The target was an exonuclease domain-containing protein from the Bacillus cereus group, possibly one domain of it: MDRDQFVLLDTETIGLTLTDQIIEISVIDLNGNILLNSLVKPTINIPAEAASIHGITNAMVHDAPSWKAIYKELREVTVGKTLLIYNDEYDIGMIENTCIANKIEFKNLRILNPNVL
The starting binder was a nanobody of 124 residues: QVQLVESGGGLVQPGGSLRLSCAASGFIIILARMGWFRQDPGKEREFVAALLNLAGRTAYADSVKGRFTISRDNAKNTLYLQMNNPKPEDTAVYYCARDRRGADYSSPSGYDYWGQGTQVTVSS

Predicted starting complex, target first:
């Protein structure tokens, strides 16, 4: 099993709708080394109700990087890799929607859902 | 094929310490949101602690903050709960659980797999 070809990805979003944006993203390798771990400054405010569920507030993201900067880093750390994502439809959809909200062209990612193995 | 097996429970004196383990099989533990819950007979399962993301962000119930620490060992595919300075009210069956759905981490209904539980008894 070639562990070097895989990375793990997880996101947190403002809310649960398909129009919500990513506010936290993490990527690690299979050894647990952190390749990307960042809050993301959204283009809209985080409602108090959402913050009460996931714990990420407008104050926390105030000085966070924009999605443009984070997406560039995401592309760099995933080059030549297959992303292992349990909730792949949700996480990939949120990446695509966050790209749309920030007027950034979404590029396809190579995905594997571990549950289908 | 998903299994969670808790161990390390037992009798502990107030002010002592105990570490619970949860061995996971059938999935890679770091890929899931993992939690510890506890239950008294006849009551609902109560949130204790959770690991919320790949980087290890944690949340704790107020009643255990500063005393309990959740952690994991990715090489062993094992979740831990370090219980320092336990109190008699911490007596319960402790369960580990897996959440892959992005639900409220403090609600038992968001978790799809559960261990069999391990009894912790804090002597009075």
């Amino acid at each position: 099993m070639d562990r070097d070809q895989f990375v793990l990805l997880d996101t947190e979003t403002i809310g649960l709708t398909l129009t919500d944006q990513i506010i936290e993203i993490s990527v690690i390798d299979l050894n647990g080394n952190i390749l990307l771990n960042s809050l993301v400054k959204p283009t809209i405010n985080i409602p108090a109700e959402a913050a009460s569920i996931h714990g990420i507030t407008n104050a926390m993201v105030h000085d966070a990087p924009s999605w443009k900067a984070i997406y560039k880093e995401l592309r760099e750390v995933t080059v030549g890799k297959t992303l292992l994502i349990y909730n792949d439809e949700y996480d990939i959809g949120m990446i695509e929607n966050t790209c749309i909200a920030n007027k950034i062209e979404f590029k396809n990612l190579r995905i594997l859902n571990p549950n289908v193995l | 094929q998903v299994q969670l097996v808790e161990s390390g429970g037992g009798l502990v004196q107030p002010g002592g310490s105990l570490r619970l383990s949860c061995a996971a099989s059938g999935f890679i533990i770091i890929l899931a949101r993992m939690g510890w819950f506890r239950q008294d007979p006849g009551k609902e399962r109560e949130f204790v602690a959770a690991l919320l993301n790949l980087a290890g962000r944690t949340a704790y119930a107020d009643s255990v903050k500063g005393r309990f620490t959740i952690s994991r060992d990715n090489a062993k595919n094992t979740l831990y709960l370090q219980m320092n300075n336990p109190k008699p009210e911490d007596t319960a069956v402790y369960y580990c659980a897996r959440d892959r759905r992005g639900a409220d981490y403090s609600s038992p209904s968001g978790y799809d797999y559960w261990g069999q539980g391990t009894q912790v008894t804090v002597s009075s």

Every structure and every effect on binding reported here was computed; nothing was measured. Residues are numbered sequentially along each chain, not by an antibody scheme.

The target site combined a greasy patch with acidic and polar surroundings. Strand residues L8, L9, D10, E12, E24, S26, I28 and N37 formed much of it, flanked by helix residues A51, S52, I53, H54, M60 and Y90 and by loop residues L16, I34, G55, I56, Y86 and N87. In the starting model, the binder met this surface mainly through CDR1 and CDR2. In CDR1, R33 formed a salt bridge with target E12, L31 lay against L8, Y86 and P114, I30 touched I28, and the backbone of binder I28 hydrogen-bonded to Y86. In CDR2, L54 sat among L8, L9, D10, S26 and I28, A55 rested on N37, and N53 hydrogen-bonded to E24. R57 formed a salt bridge with E24 and also hydrogen-bonded to the backbone of H54.

Trial 1 considered I30L, in CDR1. Relative to the parent, the predicted affinity for the target was neither raised nor lowered. Leucine kept the contact with target I28 and added one with L8, while the hydrogen bond from the backbone of binder I28 to Y86 disappeared. The swap exchanged one greasy side chain for another of the same size, which probably explains the small effect. The starting design remained the parent.

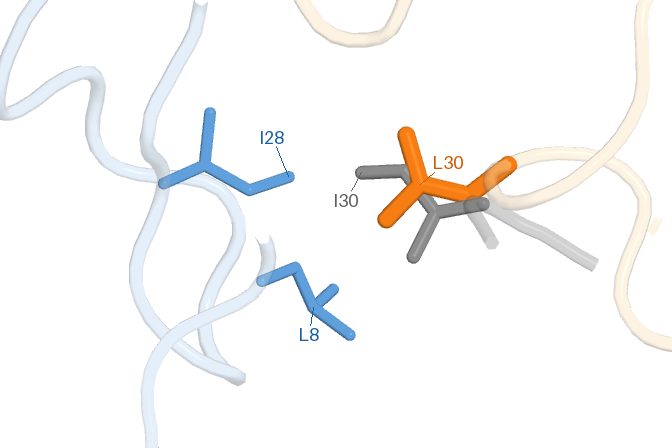
I30L, with the old side chain in gray, the new one in orange and target residues L8 and I28 in blue. These views use one predicted model apiece and draw its polar contacts as dashes; the text goes by what most predictions agree on, which may be fewer bonds.

Trial 2 paired R33L in CDR1 with A55S in CDR2. The double variant was predicted to be less able to bind the target. In the parent, R33 paired with E12 and A55 rested on N37; the variant gave no reliable placement from which to read new contacts. Leucine has no charge to offer E12, a likely part of the loss, though the share due to A55S is unknown. The parent was unchanged.

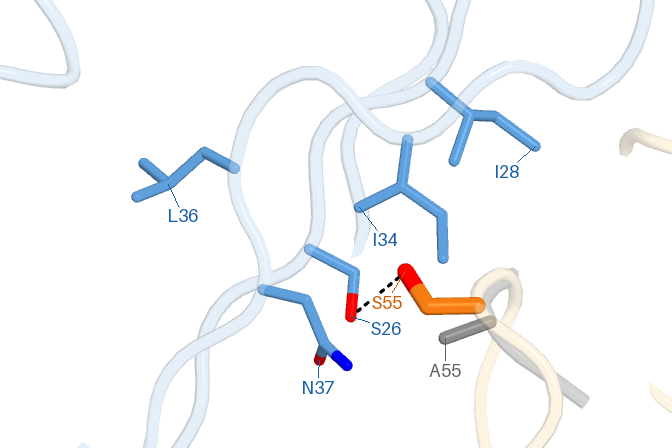
A55S, shown with target residues S26, I28, I34, L36 and N37.

Trial 3 combined I28Y in CDR1 with R100I in CDR3. The predicted consequence for complex formation was a loss. Binder I28 had reached Y86 through its backbone, and R100 had made only marginal contact with Y86, N87 and N115. The variant's pose was too uncertain to show what replaced these contacts, and they do not explain the result. Neither substitution was kept.

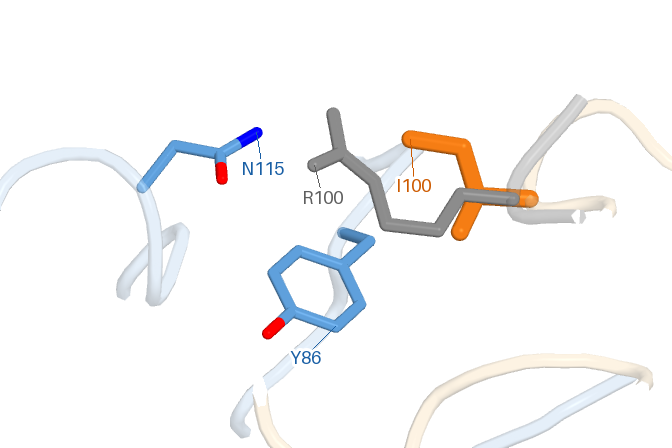
R100I, shown with target residues Y86 and N115.

Trial 4 joined two CDR2 substitutions, L54F and R57I. Binding was predicted to be worse than that of the parent. L54 had filled the greasy patch around L8, L9 and I28, and R57 had held E24 and the backbone of H54. No dependable pose emerged for the variant. Isoleucine cannot form a salt bridge with E24, which may account for some of the loss, but the pair does not separate the two effects. The parent stood.

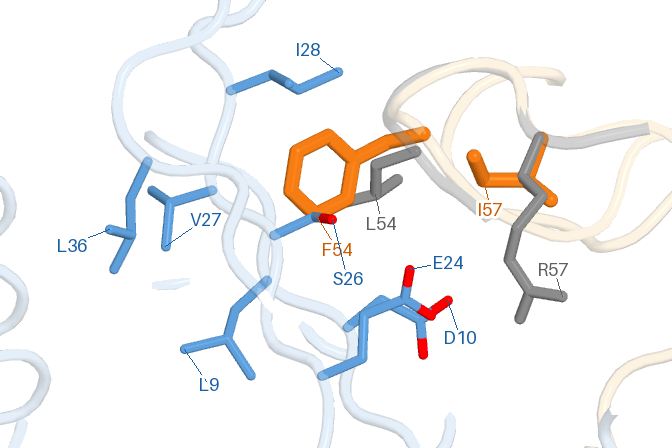
L54F and R57I, laid onto the earlier design's pose with target residues L9, D10, E24, S26, V27, I28 and L36.

Trial 5 brought together R57N in CDR2 and R101D in CDR3. What the pair did, by prediction, was reduce binding. R57 again had the most to lose, namely its salt bridge with E24 and its hydrogen bond to the H54 backbone, whereas R101 had only grazed N87. Asparagine is polar but neutral, so the lost charge opposite E24 is a plausible cause. The variant's own contacts could not be resolved, and the parent was retained.

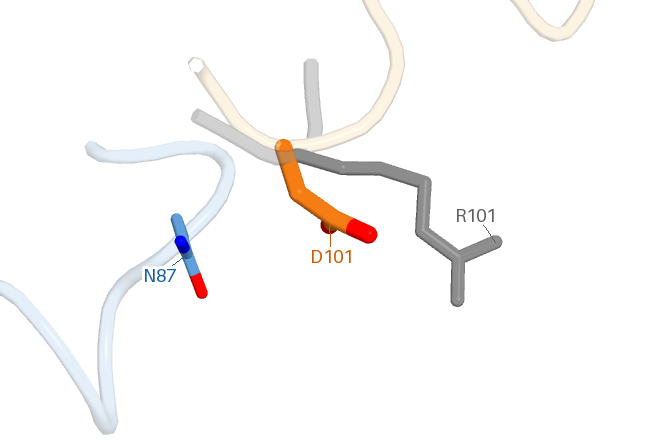
R101D, laid onto the earlier design's pose with target residue N87.

Trial 6 introduced L31D in CDR1 and N53S in CDR2. The predicted binding verdict was improved. D31 kept contact with Y86 but gave up L8 and P114, and S53 made only slight contact with E24 and S26 where N53 had hydrogen-bonded to E24. The backbone bond from binder I28 to Y86 was also lost, while A55 gained contact with I34. On balance these contacts do not explain the gain, nor do they show which substitution produced it. Both were carried forward in the new parent.

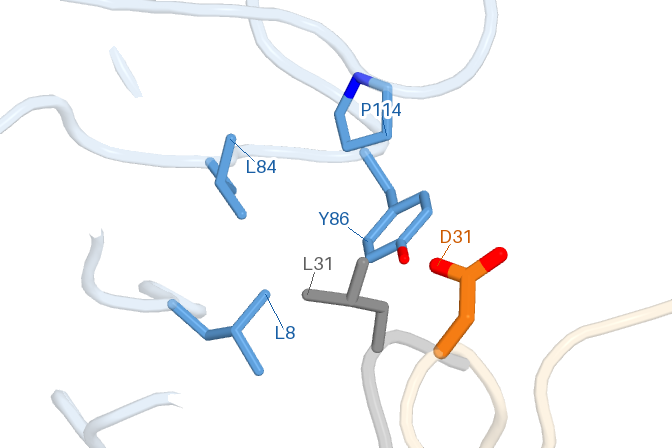
L31D, shown with target residues L8, L84, Y86 and P114.

Trial 7 considered R57Q alone, in CDR2. Relative to the parent, the predicted affinity was lowered by a large margin. R57 now touched I56 as well as E24, and kept both its salt bridge with E24 and its hydrogen bond to the H54 backbone. Glutamine is polar but carries no charge, so the loss of the salt bridge is the likeliest reason. The variant had no trustworthy pose to confirm this. R57 stayed.

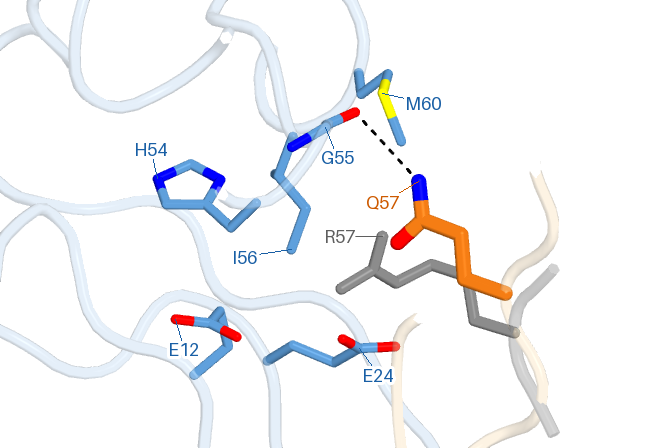
R57Q, shown with target residues E12, E24, H54, G55, I56 and M60.

Trial 8 placed R33Y in CDR1 alongside Y105I in CDR3. This variant was predicted to be far less able to bind the target. In the parent, R33 formed its salt bridge with E12 and hydrogen-bonded to the backbone of I53, while Y105 lay against H54 and G55. Tyrosine lacks the positive charge that suited E12, a probable contributor, but the two changes cannot be told apart. The modelling left the new interface undefined, and the parent was kept.

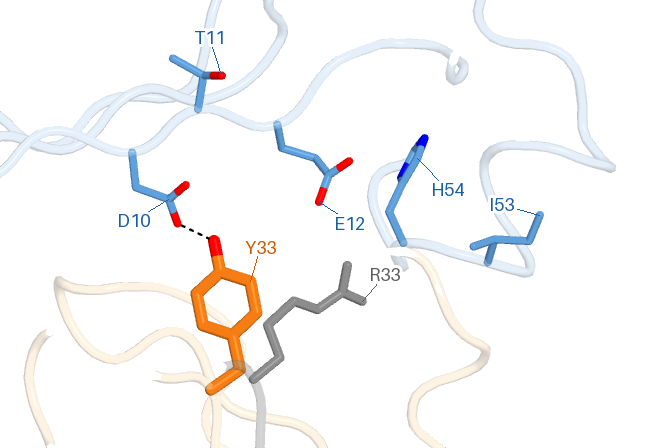
R33Y, shown with target residues D10, T11, E12, I53 and H54.

Trial 9 coupled R33F in CDR1 with S53R in CDR2. The predicted consequence for complex formation was a large loss. Phenylalanine can neither pair with E12 nor hydrogen-bond through its side chain to the I53 backbone, which probably hurt. S53 had made only slight contact with E24 and S26, and adding a positive charge there did not rescue the pair. No clear arrangement of the variant was obtained, and neither substitution was adopted.

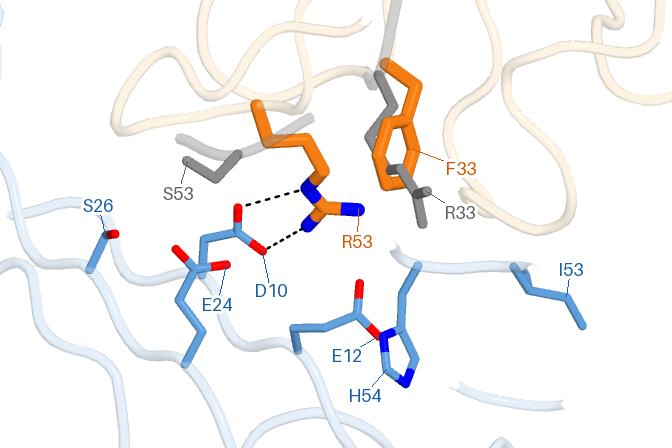
S53R and R33F, shown with target residues D10, E12, E24, S26, I53 and H54.

Trial 10 set L54F in CDR2 beside Y105W in CDR3. Binding was predicted to be much worse than that of the parent. L54 had occupied the patch formed by L8, L9, D10, S26 and I28, and Y105 had rested on H54 and G55. Both replacements are bulkier, so crowding is possible, but no firm pose was available to test the idea or divide the blame. The parent did not change.

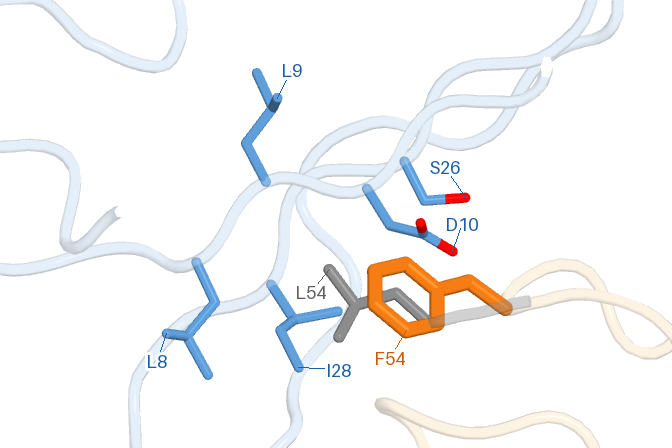
L54F, shown with target residues L8, L9, D10, S26 and I28.

Trial 11 made two CDR3 substitutions, D99N and P108A. What they did, by prediction, was improve binding. Neither position had a lasting contact with the target before or after, and A55 lost its contact with I34. The interface therefore offers no explanation, and the credit cannot be assigned to either change. Both entered the new parent.

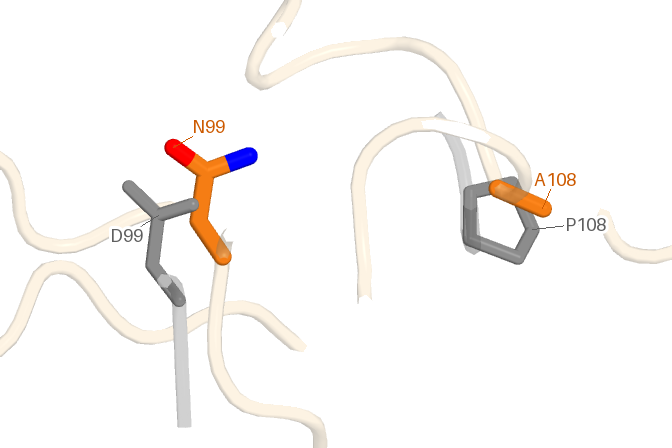
D99N and P108A, with no target residue close enough to be drawn.

Trial 12 tested L54F by itself, in CDR2. The predicted binding verdict was worsened. F54 touched the same target residues as L54 had: L8, L9, D10, S26 and I28. The list of contacts thus does not account for the loss; the larger aromatic ring may simply fit this patch less well than leucine. L54 was retained.

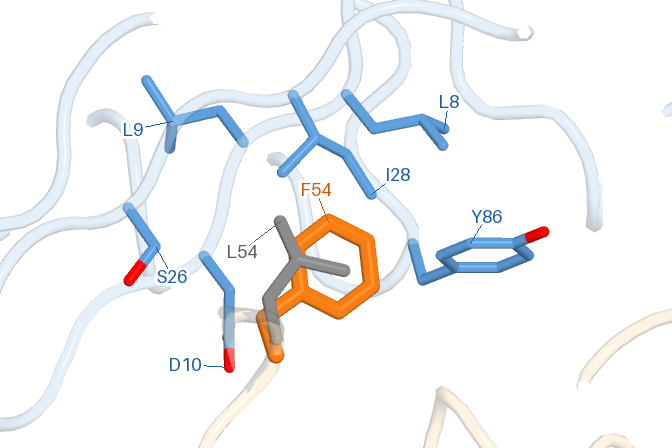
L54F, shown with target residues L8, L9, D10, S26, I28 and Y86.

Trial 13 considered D104P, a single substitution in CDR3. Relative to the parent, the predicted affinity was raised. Residue 104 made only glancing contact with S52 and I53 both before and after. The changes lay nearby: a backbone-to-backbone hydrogen bond appeared between Y105 and target S52, and A55 regained I34. Proline restricts the backbone, which may have favored the new bond. P104 was carried forward.

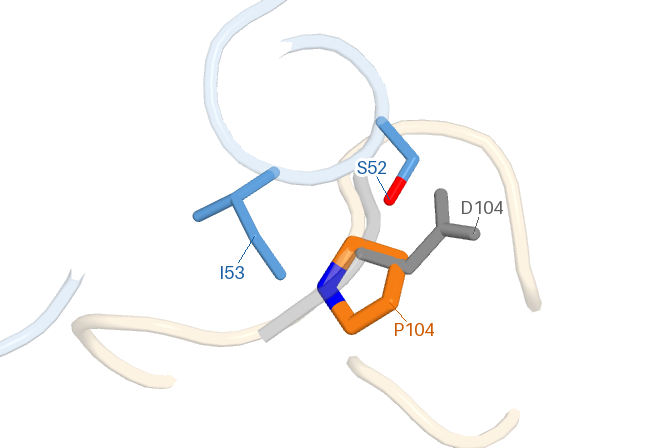
D104P, shown with target residues S52 and I53.

Trial 14 matched S53H with A55Y, both in CDR2. The double variant was predicted to be far less able to bind the target. S53 had only skimmed E24 and S26, whereas A55 had rested on I34 and N37. Tyrosine is much larger than alanine and may have been too bulky there, although S53H could also have contributed. The variant's contacts remained unresolved, and the parent held.

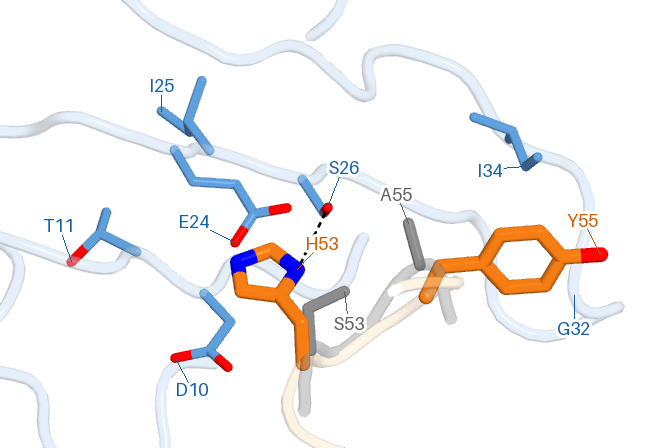
A55Y and S53H, shown with target residues D10, T11, E24, I25, S26, G32 and I34.

Trial 15 united R57N in CDR2 with Y105L in CDR3. The predicted consequence for complex formation was a large loss. R57 had held E24, I56 and the H54 backbone; Y105 had lain against S52 and G55 while its backbone bonded to S52. Neutral asparagine cannot replace the salt bridge with E24, a likely factor, but the part played by Y105L is unclear. With no settled pose for the variant, the parent remained that of trial 13.

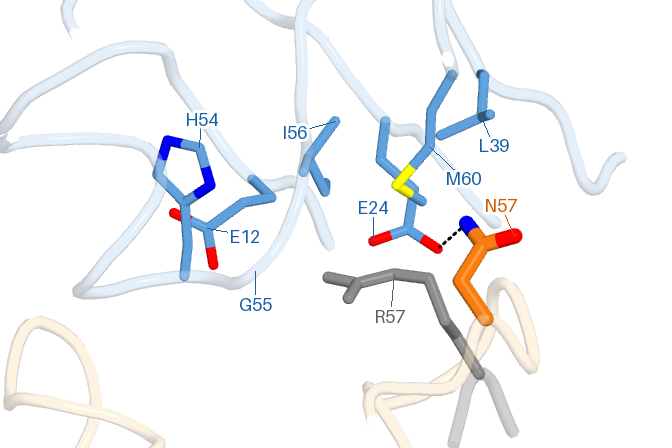
R57N, shown with target residues E12, E24, L39, H54, G55, I56 and M60.

The best design was therefore the one from trial 13, carrying L31D, N53S, D99N, D104P and P108A: QVQLVESGGGLVQPGGSLRLSCAASGFIIIDARMGWFRQDPGKEREFVAALLSLAGRTAYADSVKGRFTISRDNAKNTLYLQMNNPKPEDTAVYYCARNRRGAPYSSASGYDYWGQGTQVTVSS

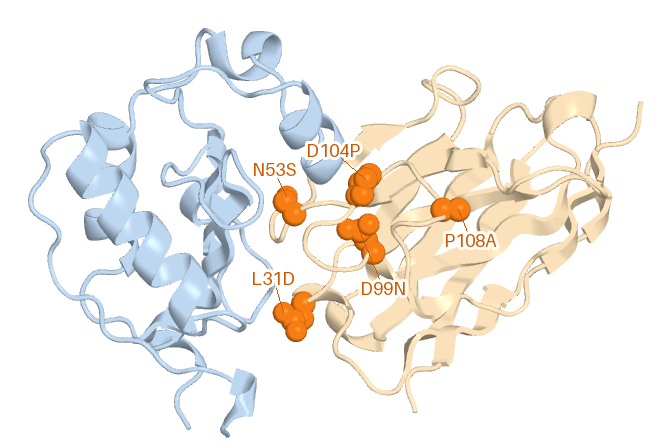
The whole final complex, with the target in pale blue, the binder in pale orange and the side chains that differ from the start as orange spheres.

This design was predicted to bind far better than the starting one, through an interface modelled with moderate confidence.

The predictions favor a binder that keeps arginine at 57, opposite E24. Glutamine alone was costly there, and isoleucine and asparagine failed in company, so a positive charge appears to matter more than polarity. Position 54 calls for leucine in the greasy patch of L8, L9 and I28; phenylalanine lost ground even alone. Arginine at 33 also looks worth keeping near E12 and the I53 backbone, since leucine, tyrosine and phenylalanine all accompanied losses, though never alone. In the final model its bond to I53 remained but the salt bridge with E12 did not.

Other lessons are less certain. Small alanine at 55 suits the space by I34 and N37, and tyrosine at 105 suits the surface around S52 and G55, but their replacements were tested only in pairs. Aspartate at 31 and serine at 53 were favored together, as were N99 and A108, which touch nothing on the target. Proline at 104 was favored on its own. What to avoid, on this evidence, is removing the charge at 57 or enlarging the side chain at 54.